Side-chain replacements in a minibinder against a pathogenesis related protein-like protein

The target was the pathogenesis related protein-like protein from Cyanophyceae.

Target sequence: MTNINELPLWVQDREKVLAEDAGVQWRGGERPDYSEIQPHGDKERKFNHAQGSLNAIAHNLVKTFEMEASHKTNPQQWLSVVTDKFRMSSNGGQQYTAQDVAEKGTYNLFMGDTEHYQSSKEDFDSSYQLFHTAFPNGFHWELIEVVSGPPNVVFKWRHWGTFKGSYKEFNPTGETIEIIGLSIAKVTEDLKIETVEHYFDNSAFLQKLTAGGK

Starting binder sequence: MSSRSTLRQALRQFAKRLPERIKTEGFGEFPKEELKRIRRALRDLYDEYGLEPDDEIDAFFDRYLR

The predicted pose of the binder on its target:
Amino acid sequence: MTNINELPLWVQDREKVLAEDAGVQWRGGERPDYSEIQPHGDKERKFNHAQGSLNAIAHNLVKTFEMEASHKTNPQQWLSVVTDKFRMSSNGGQQYTAQDVAEKGTYNLFMGDTEHYQSSKEDFDSSYQLFHTAFPNGFHWELIEVVSGPPNVVFKWRHWGTFKGSYKEFNPTGETIEIIGLSIAKVTEDLKIETVEHYFDNSAFLQKLTAGGK
Amino acid sequence: MSSRSTLRQALRQFAKRLPERIKTEGFGEFPKEELKRIRRALRDLYDEYGLEPDDEIDAFFDRYLR
Repeated sequence: MTNINELPLWVQDREKVLAEDAGVQWRGGERPDYSEIQPHGDKERKFNHAQGSLNAIAHNLVKTFEMEASHKTNPQQWLSVVTDKFRMSSNGGQQYTAQDVAEKGTYNLFMGDTEHYQSSKEDFDSSYQLFHTAFPNGFHWELIEVVSGPPNVVFKWRHWGTFKGSYKEFNPTGETIEIIGLSIAKVTEDLKIETVEHYFDNSAFLQKLTAGGK
Repeated sequence: MSSRSTLRQALRQFAKRLPERIKTEGFGEFPKEELKRIRRALRDLYDEYGLEPDDEIDAFFDRYLR
């Protein structure tokens, strides 16, 4: 790691962030273990980025954020964000604080309100359970491309999983379901997220989850 | 509530937010080369998903890329 080129921990591989466990208030009392699902995501990646590239940095930052927002119950311990300034929204909807995200869940807030999903009726635990039941091999994320920035970082991404468990009363189809989306984040000079806004088709995703019949 | 809200509607929301972010967040204008990349990324998403061109989005970028 160089002076300006020394990368902050939160944009390095997520396993290095997980190794910094001292004093962290983990959901469920223990740090998460990605060893069972990570290989599935790795085998199915379509976009590999050179180490140290802007794409790799953005990929790692979002992976750290997803882990911290899902598994660190005290947002003041999130390395990836400026906690007091943090705001997140989807599709022009409500802006959520870091505390809101920790309580409601990133998947819950990411999906928002659609025909078959109502985030106001879900919380962290229920949305987590829904997604892990439907996607037992994981619901993965990868960076496609940083389009613009920093400090205003516009980036394209994909989220995907193999729908082989039930979603609510709907049967799995066995198909891989994929969302492609576009986000804009504002980041600090040391690459912490101040704001992030996501833009993607959340109705089509949930229509695929209900396509298998009951 | 139900809709194909849809990639088209989501991208419209992004486009409507972008000028406001430029004005209110103290960054000044996005450099024109970065706005061109953003417009291309939006057009690629339109093409990938079979969406017709969106006159509102094009007008926003035409204003800033002149």

Every structure and binding outcome here came from prediction, and none was measured.

The first step applied Ser3Leu/Ile38Val to the starting binder, the initial baseline. Ser3, in helix 1, had no stable partner, while Ile38, in helix 2, lay against target Val147, Ser148 and Val154. The pair produced looser predicted binding and was dropped. In a shifted pose, Leu3 reached target Ser203, but Val38 kept only Val154. The shorter valine may have covered this patch too poorly.

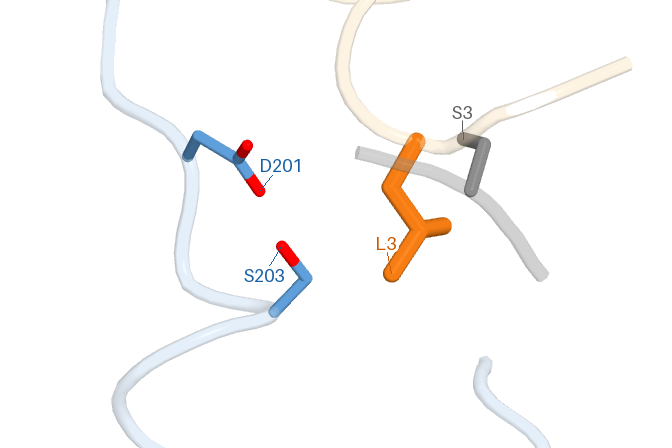
Ser3Leu near target Asp201 and Ser203, with the old side chain gray, the new one orange and target residues blue. The close-ups each come from a single predicted structure, whose polar contacts are dashed; the discussion ignores those that don't recur across predictions.

Leu42Glu/Leu45Glu changed helix 2, where Leu42 grazed target Leu182 and Leu45 rested on target Lys156. Predicted binding went sharply downward, and the baseline stood. The variant could not be placed reliably on the target. A plausible cause was the cost of stripping water from charged side chains at a largely nonpolar surface.

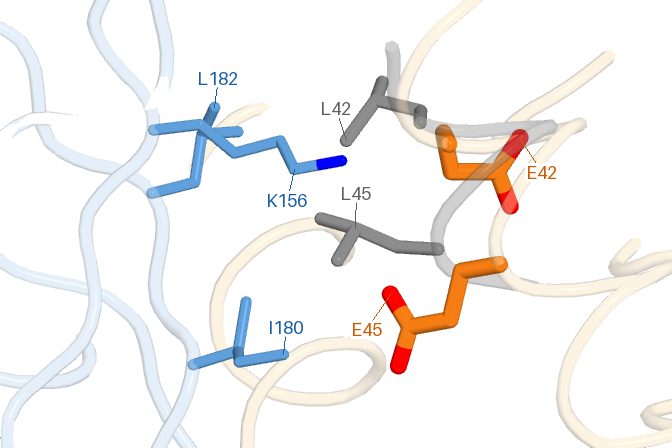
Leu45Glu and Leu42Glu, overlaid on the earlier design's pose, with target Lys156, Ile180 and Leu182.

Ala10Phe/Leu42Tyr introduced aromatic rings. Ala10, in helix 1, had sat against target Tyr199 and Phe200, and Leu42 at the edge of target Leu182. Upon these replacements, the complex was predicted to form far less readily, and neither was kept. No dependable arrangement emerged, perhaps because one or both rings were too bulky to let the helices settle.

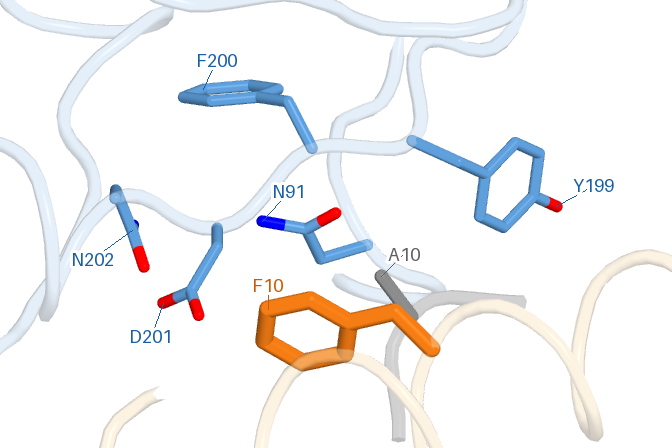
Ala10Phe with target Asn91, Tyr199, Phe200, Asp201 and Asn202.

Phe14His/Glu25His altered helix 1. Phe14 had nestled among target Val154, Leu182, Ile184 and Tyr199, while Glu25 only brushed target Asn152 and Lys186. For this variant, binding was expected to deteriorate greatly, so it was discarded. Its position on the target was uncertain. Histidine is smaller and more polar than phenylalanine, and probably suited the hydrophobic patch poorly.

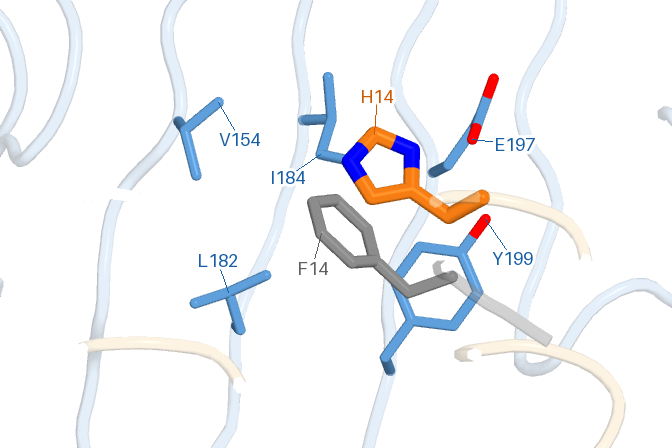
Phe14His with target Val154, Leu182, Ile184, Glu197 and Tyr199.

The next step was Leu18Ile/Arg21Met, also in helix 1. Leu18 had skimmed target Ile184. Arg21 had leaned on the same residue, hydrogen-bonded to target Asn152 and formed a salt bridge with target Glu197. Compared with the baseline, the pair produced tighter predicted binding, and the variant became the new baseline. The pose shifted, Ile18 had no lasting contact, and Met21 lay against Asn152 and Ile184 without the polar bonds. A flexible nonpolar chain may have suited the surroundings of Ile184 better than a charged one, although the effects of the two replacements were not separated.

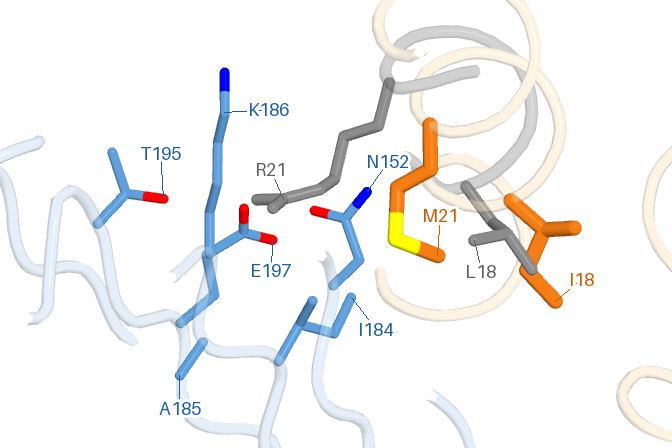
Arg21Met and Leu18Ile with target residues including Asn152, Ile184 and Glu197.

Leu7Lys/Leu42Ile followed. In the new baseline, Leu7 of helix 1 touched target Asp201, and Leu42 sat on target Leu182. The predicted direction of binding was downward, and the pair was set aside. Lys7 still touched Asp201 but formed no salt bridge, and Ile42 hardly reached Leu182. An unpaired charge or thinner packing could have been responsible.

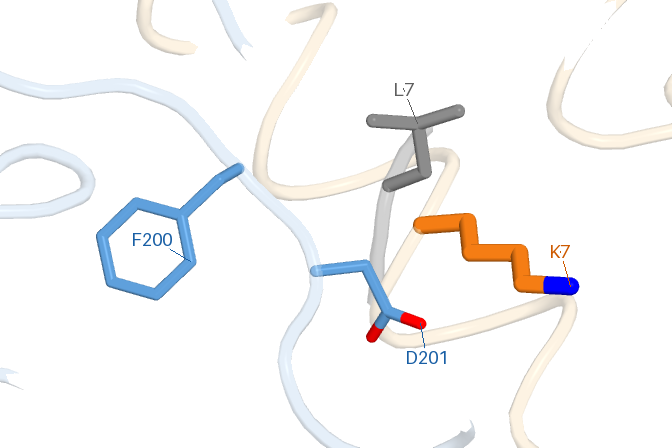
Leu7Lys with target Phe200 and Asp201.

Thr6Tyr/Leu45Phe enlarged a residue in each contacting helix. Thr6 had met target Asp201 and Ser203, and Leu45 had met target Ile180. The modelled complex formed much less readily, leaving the baseline in place. Tyr6 kept only Ser203, while Phe45 spread across target Lys156, Ile180, Gly181 and Leu182. Binder Ala10, Gln13 and Leu42 all lost contacts, suggesting that the added bulk disturbed the fit elsewhere.

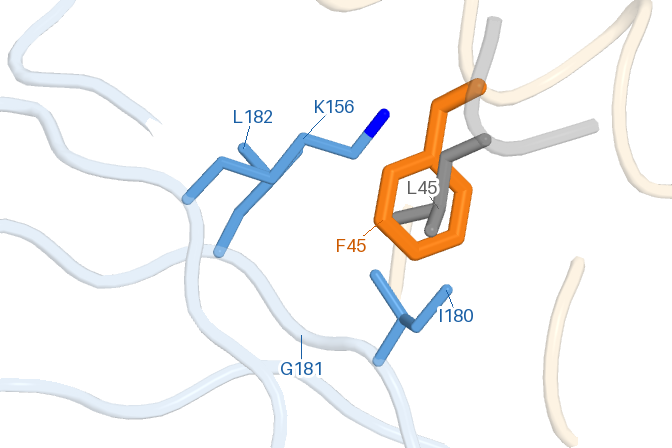
Leu45Phe with target Lys156, Ile180, Gly181 and Leu182.

In Ala10Ile/Glu48Tyr, the old alanine had touched target Asn91, and the glutamate, in helix 2, target Ile180. Binding was predicted to persist about unchanged, and the variant was not adopted. Ile10 added target Tyr199, and Tyr48 kept Ile180 while hydrogen-bonding to target Glu178. Losses at binder Thr6 and Gln13 may have offset these gains.

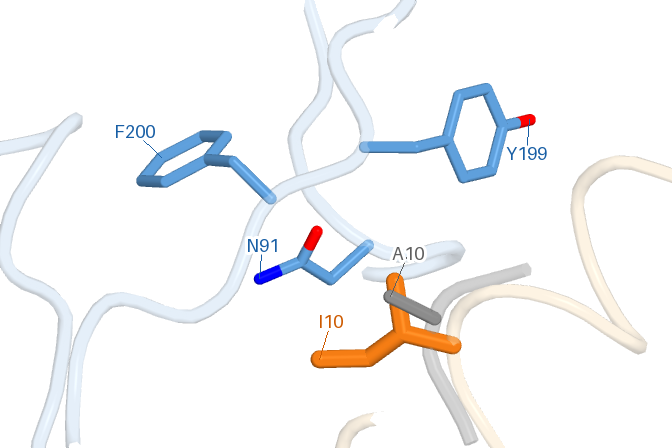
Ala10Ile with target Asn91, Tyr199 and Phe200.

Gln13Asn/Arg37Lys came next. Gln13, in helix 1, had lain against target Asn91, Gly92 and Tyr199, and Arg37, in helix 2, had hydrogen-bonded to the backbone of target Val147. The pair produced roughly equivalent predicted binding, so the baseline stayed. Asn13 bonded to the backbone of Asn91, while Lys37 only grazed Val147. One hydrogen bond may have compensated for the other, or neither mattered much.

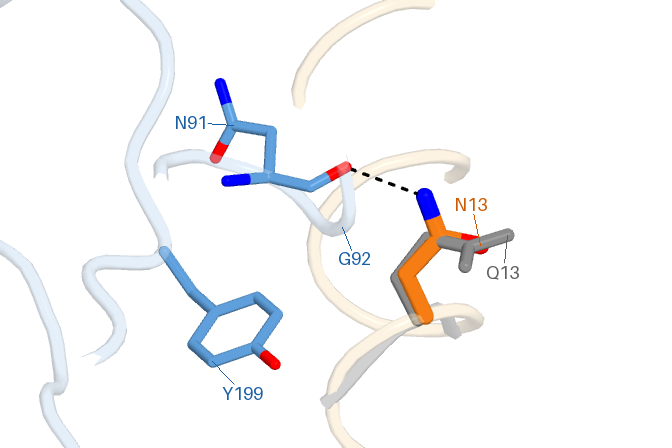
Gln13Asn with target Asn91, Gly92 and Tyr199.

Glu25Gln/Glu34Phe removed two negative charges. Glu25 had rested on target Asn152, and Glu34, in helix 2, had touched and hydrogen-bonded to target Ser148. Computed binding moved downward, and the pair was dropped. In an altered pose, Gln25 bonded to the target backbone at Gly149 and Asn152 and met Pro150 and Pro151. Phe34 stayed on Ser148 without a hydrogen bond, a loss that may have outweighed the new contacts.

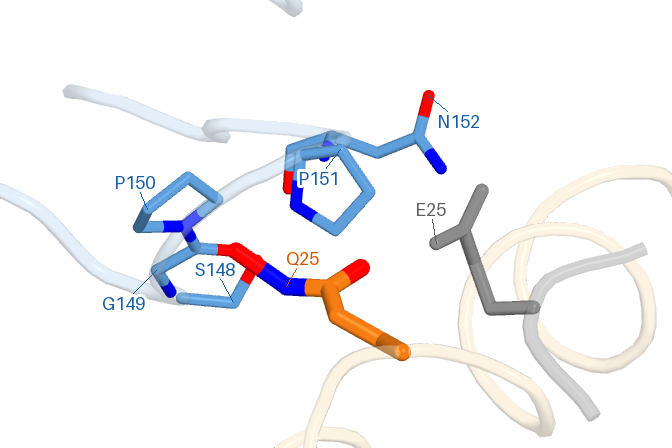
Glu25Gln, with the old binder overlaid on the new pose, beside target Ser148 through Asn152.

Met21Phe/Arg37Val replaced the methionine lying on target Asn152 and Ile184 and the arginine bonded to the backbone of target Val147. Upon this step, the complex was predicted to form far less readily, and the baseline held. Phe21 added target Val153 and Ala185 and a backbone hydrogen bond to Asn152. Val37 touched Val147, and binder Leu42 left target Leu182. The rigid ring may have disturbed the seating, or valine, a poor helix former, may have weakened helix 2.

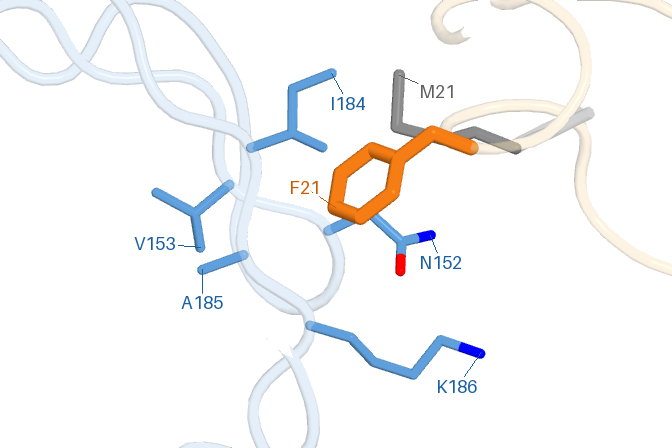
Met21Phe with target Asn152, Val153, Ile184, Ala185 and Lys186.

Leu7Ile/Leu45Ile changed the branching of the leucines that touched target Asp201 and Ile180, respectively. For this variant, predicted binding remained much the same, and it was not carried forward. Ile7 added target Phe200 and a backbone hydrogen bond to Asp201, while Ile45 moved to target Lys156 and Leu182. Both sites seemed to accept another aliphatic side chain of equal size.

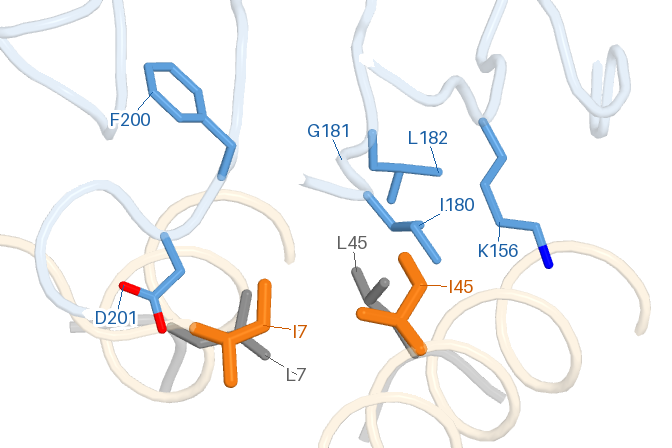
Leu45Ile and Leu7Ile with target residues including Lys156, Ile180, Leu182, Phe200 and Asp201.

Phe14Val/Glu25Thr returned to the ring set among target Val154, Leu182, Ile184 and Tyr199, and to the glutamate beside target Asn152. It produced looser predicted binding than the baseline and was rejected. Val14 retained only Leu182 and Tyr199, and Thr25 made marginal contact with target Pro151 and Asn152. Valine was probably too small to span the hydrophobic patch, though the threonine may have contributed.

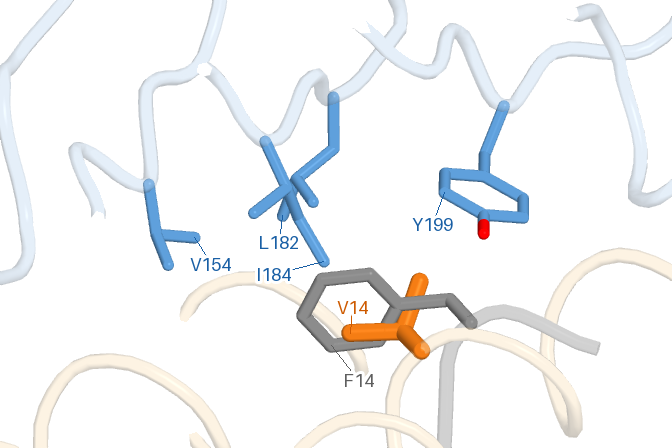
Phe14Val with target Val154, Leu182, Ile184 and Tyr199.

Phe27Pro/Tyr64Leu changed a residue in the loop after helix 1 and another in helix 3, neither in regular contact with the target in the baseline. Predicted binding went upward, and this variant became the baseline. Neither new residue engaged the target, so their own contacts did not explain the gain. However, binder Glu29 now lay against target Pro151 and hydrogen-bonded to the backbone and side chain of Asn152. Proline restricts backbone motion and may have shaped the loop, but a role for Leu64 could not be excluded.

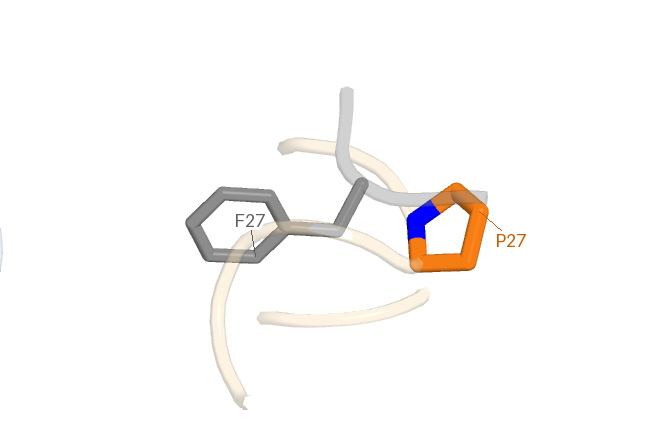
Phe27Pro, with no target residue near enough to be drawn.

Thr6Arg/Leu42Ile was then tried, where Thr6 had touched target Asp201 and Ser203, and Leu42 target Leu182. The modelled complex formed about as readily, and the baseline was retained. Arg6 kept only Ser203, with no salt bridge to Asp201, and Ile42 again scarcely reached Leu182. This tolerance hinted that Leu7Lys had been the costlier half of Leu7Lys/Leu42Ile, although the baselines differed.

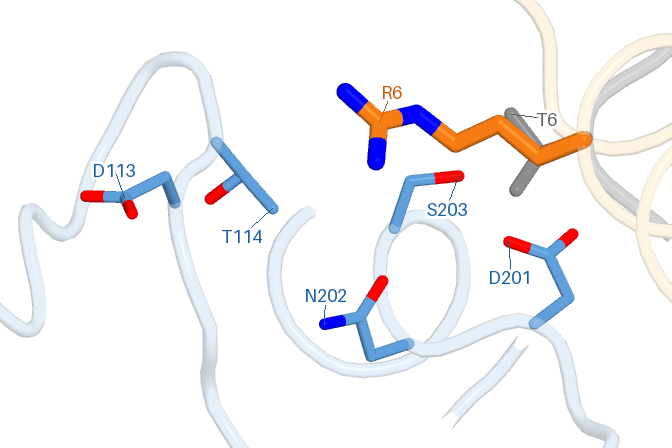
Thr6Arg with target Asp113, Thr114, Asp201, Asn202 and Ser203.

Leu7Val/Glu29Gln altered the leucine on target Asp201 and the loop glutamate that engaged target Pro151 and Asn152. Binding was expected to deteriorate severely, and the variant was discarded. Val7 stayed on Asp201 and gained a backbone hydrogen bond to it, but Gln29 lost its hold on the target, and binder Leu42 came off target Leu182. Release of the loop or a less stable helix 1 might have been the cause.

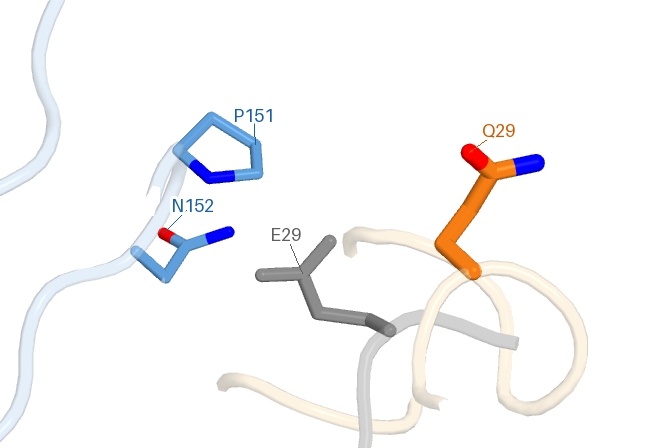
Glu29Gln with target Pro151 and Asn152.

Gln13Asn/Glu29Ala shortened the glutamine resting on target Tyr199 and the glutamate bonded to target Asn152. The pair produced about equivalent predicted binding and was not adopted. Asn13 kept Tyr199 and bonded to the backbone of target Asn91. Ala29 made a backbone hydrogen bond to Asn152, while binder Phe30 gained target Asn152 and Val154. The glutamate side chain thus seemed dispensable when the loop stayed in contact by other means.

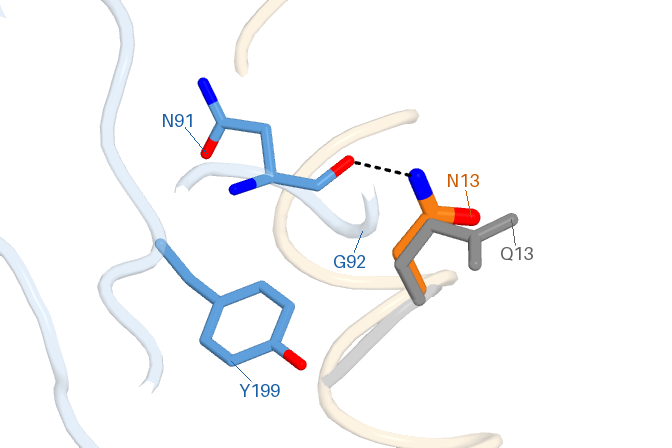
Gln13Asn beside target Asn91, Gly92 and Tyr199.

The best design overall carried Leu18Ile/Arg21Met/Phe27Pro/Tyr64Leu. It was predicted to bind far better than the starting binder, and its interface was modelled with confidence.

Final binder sequence: MSSRSTLRQALRQFAKRIPEMIKTEGPGEFPKEELKRIRRALRDLYDEYGLEPDDEIDAFFDRLLR

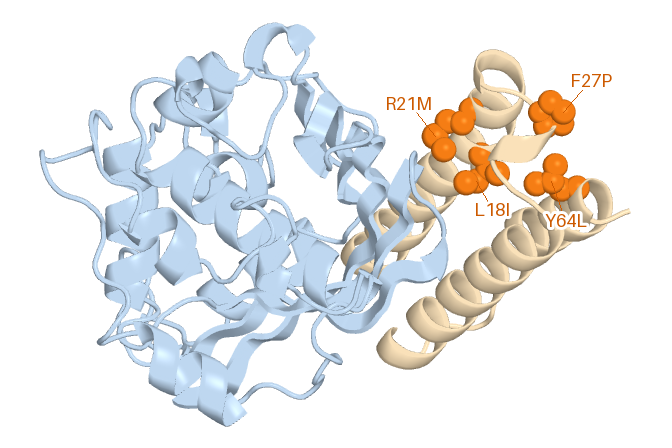
The whole final complex, with the target pale blue, the binder pale orange and side chains that differ from the start as orange spheres.

Taken together, the predictions favored a binder that covered the target's strands with closely fitted nonpolar side chains. Binder Phe14 spanned target Val154, Leu182, Ile184 and Tyr199, with the flexible Met21 nearby on target Asn152 and Ile184. From helix 2, Ile38 covered target Val147, Ser148 and Val154, while Leu42 and Leu45 shared the surface around target Ile180 and Leu182. Leucine or isoleucine appeared acceptable at binder positions 7, 42 and 45. At the rim, the predictions favored a hydrogen-bonding residue at binder position 34 for target Ser148 and a loop lying against target Asn152, as seen with Pro27 and Leu64. Binder Arg17 formed a salt bridge with target Glu197 in both the starting and final designs, but was never varied.

The predictions disfavored variants with a smaller or more polar residue at binder position 14, a shorter one at 38, negative charges at 42 and 45, or new aromatic rings at 6 and 45, at 10 and 42, at 21 or at 34. Variants with lysine at 7, or valine at 7 alongside glutamine at 29, also fared poorly. Because replacements always came in pairs, these preferences remained inferences about single positions. Extra contacts at one residue often accompanied losses elsewhere, so what the predictions appeared to reward was the fit of the whole binding face.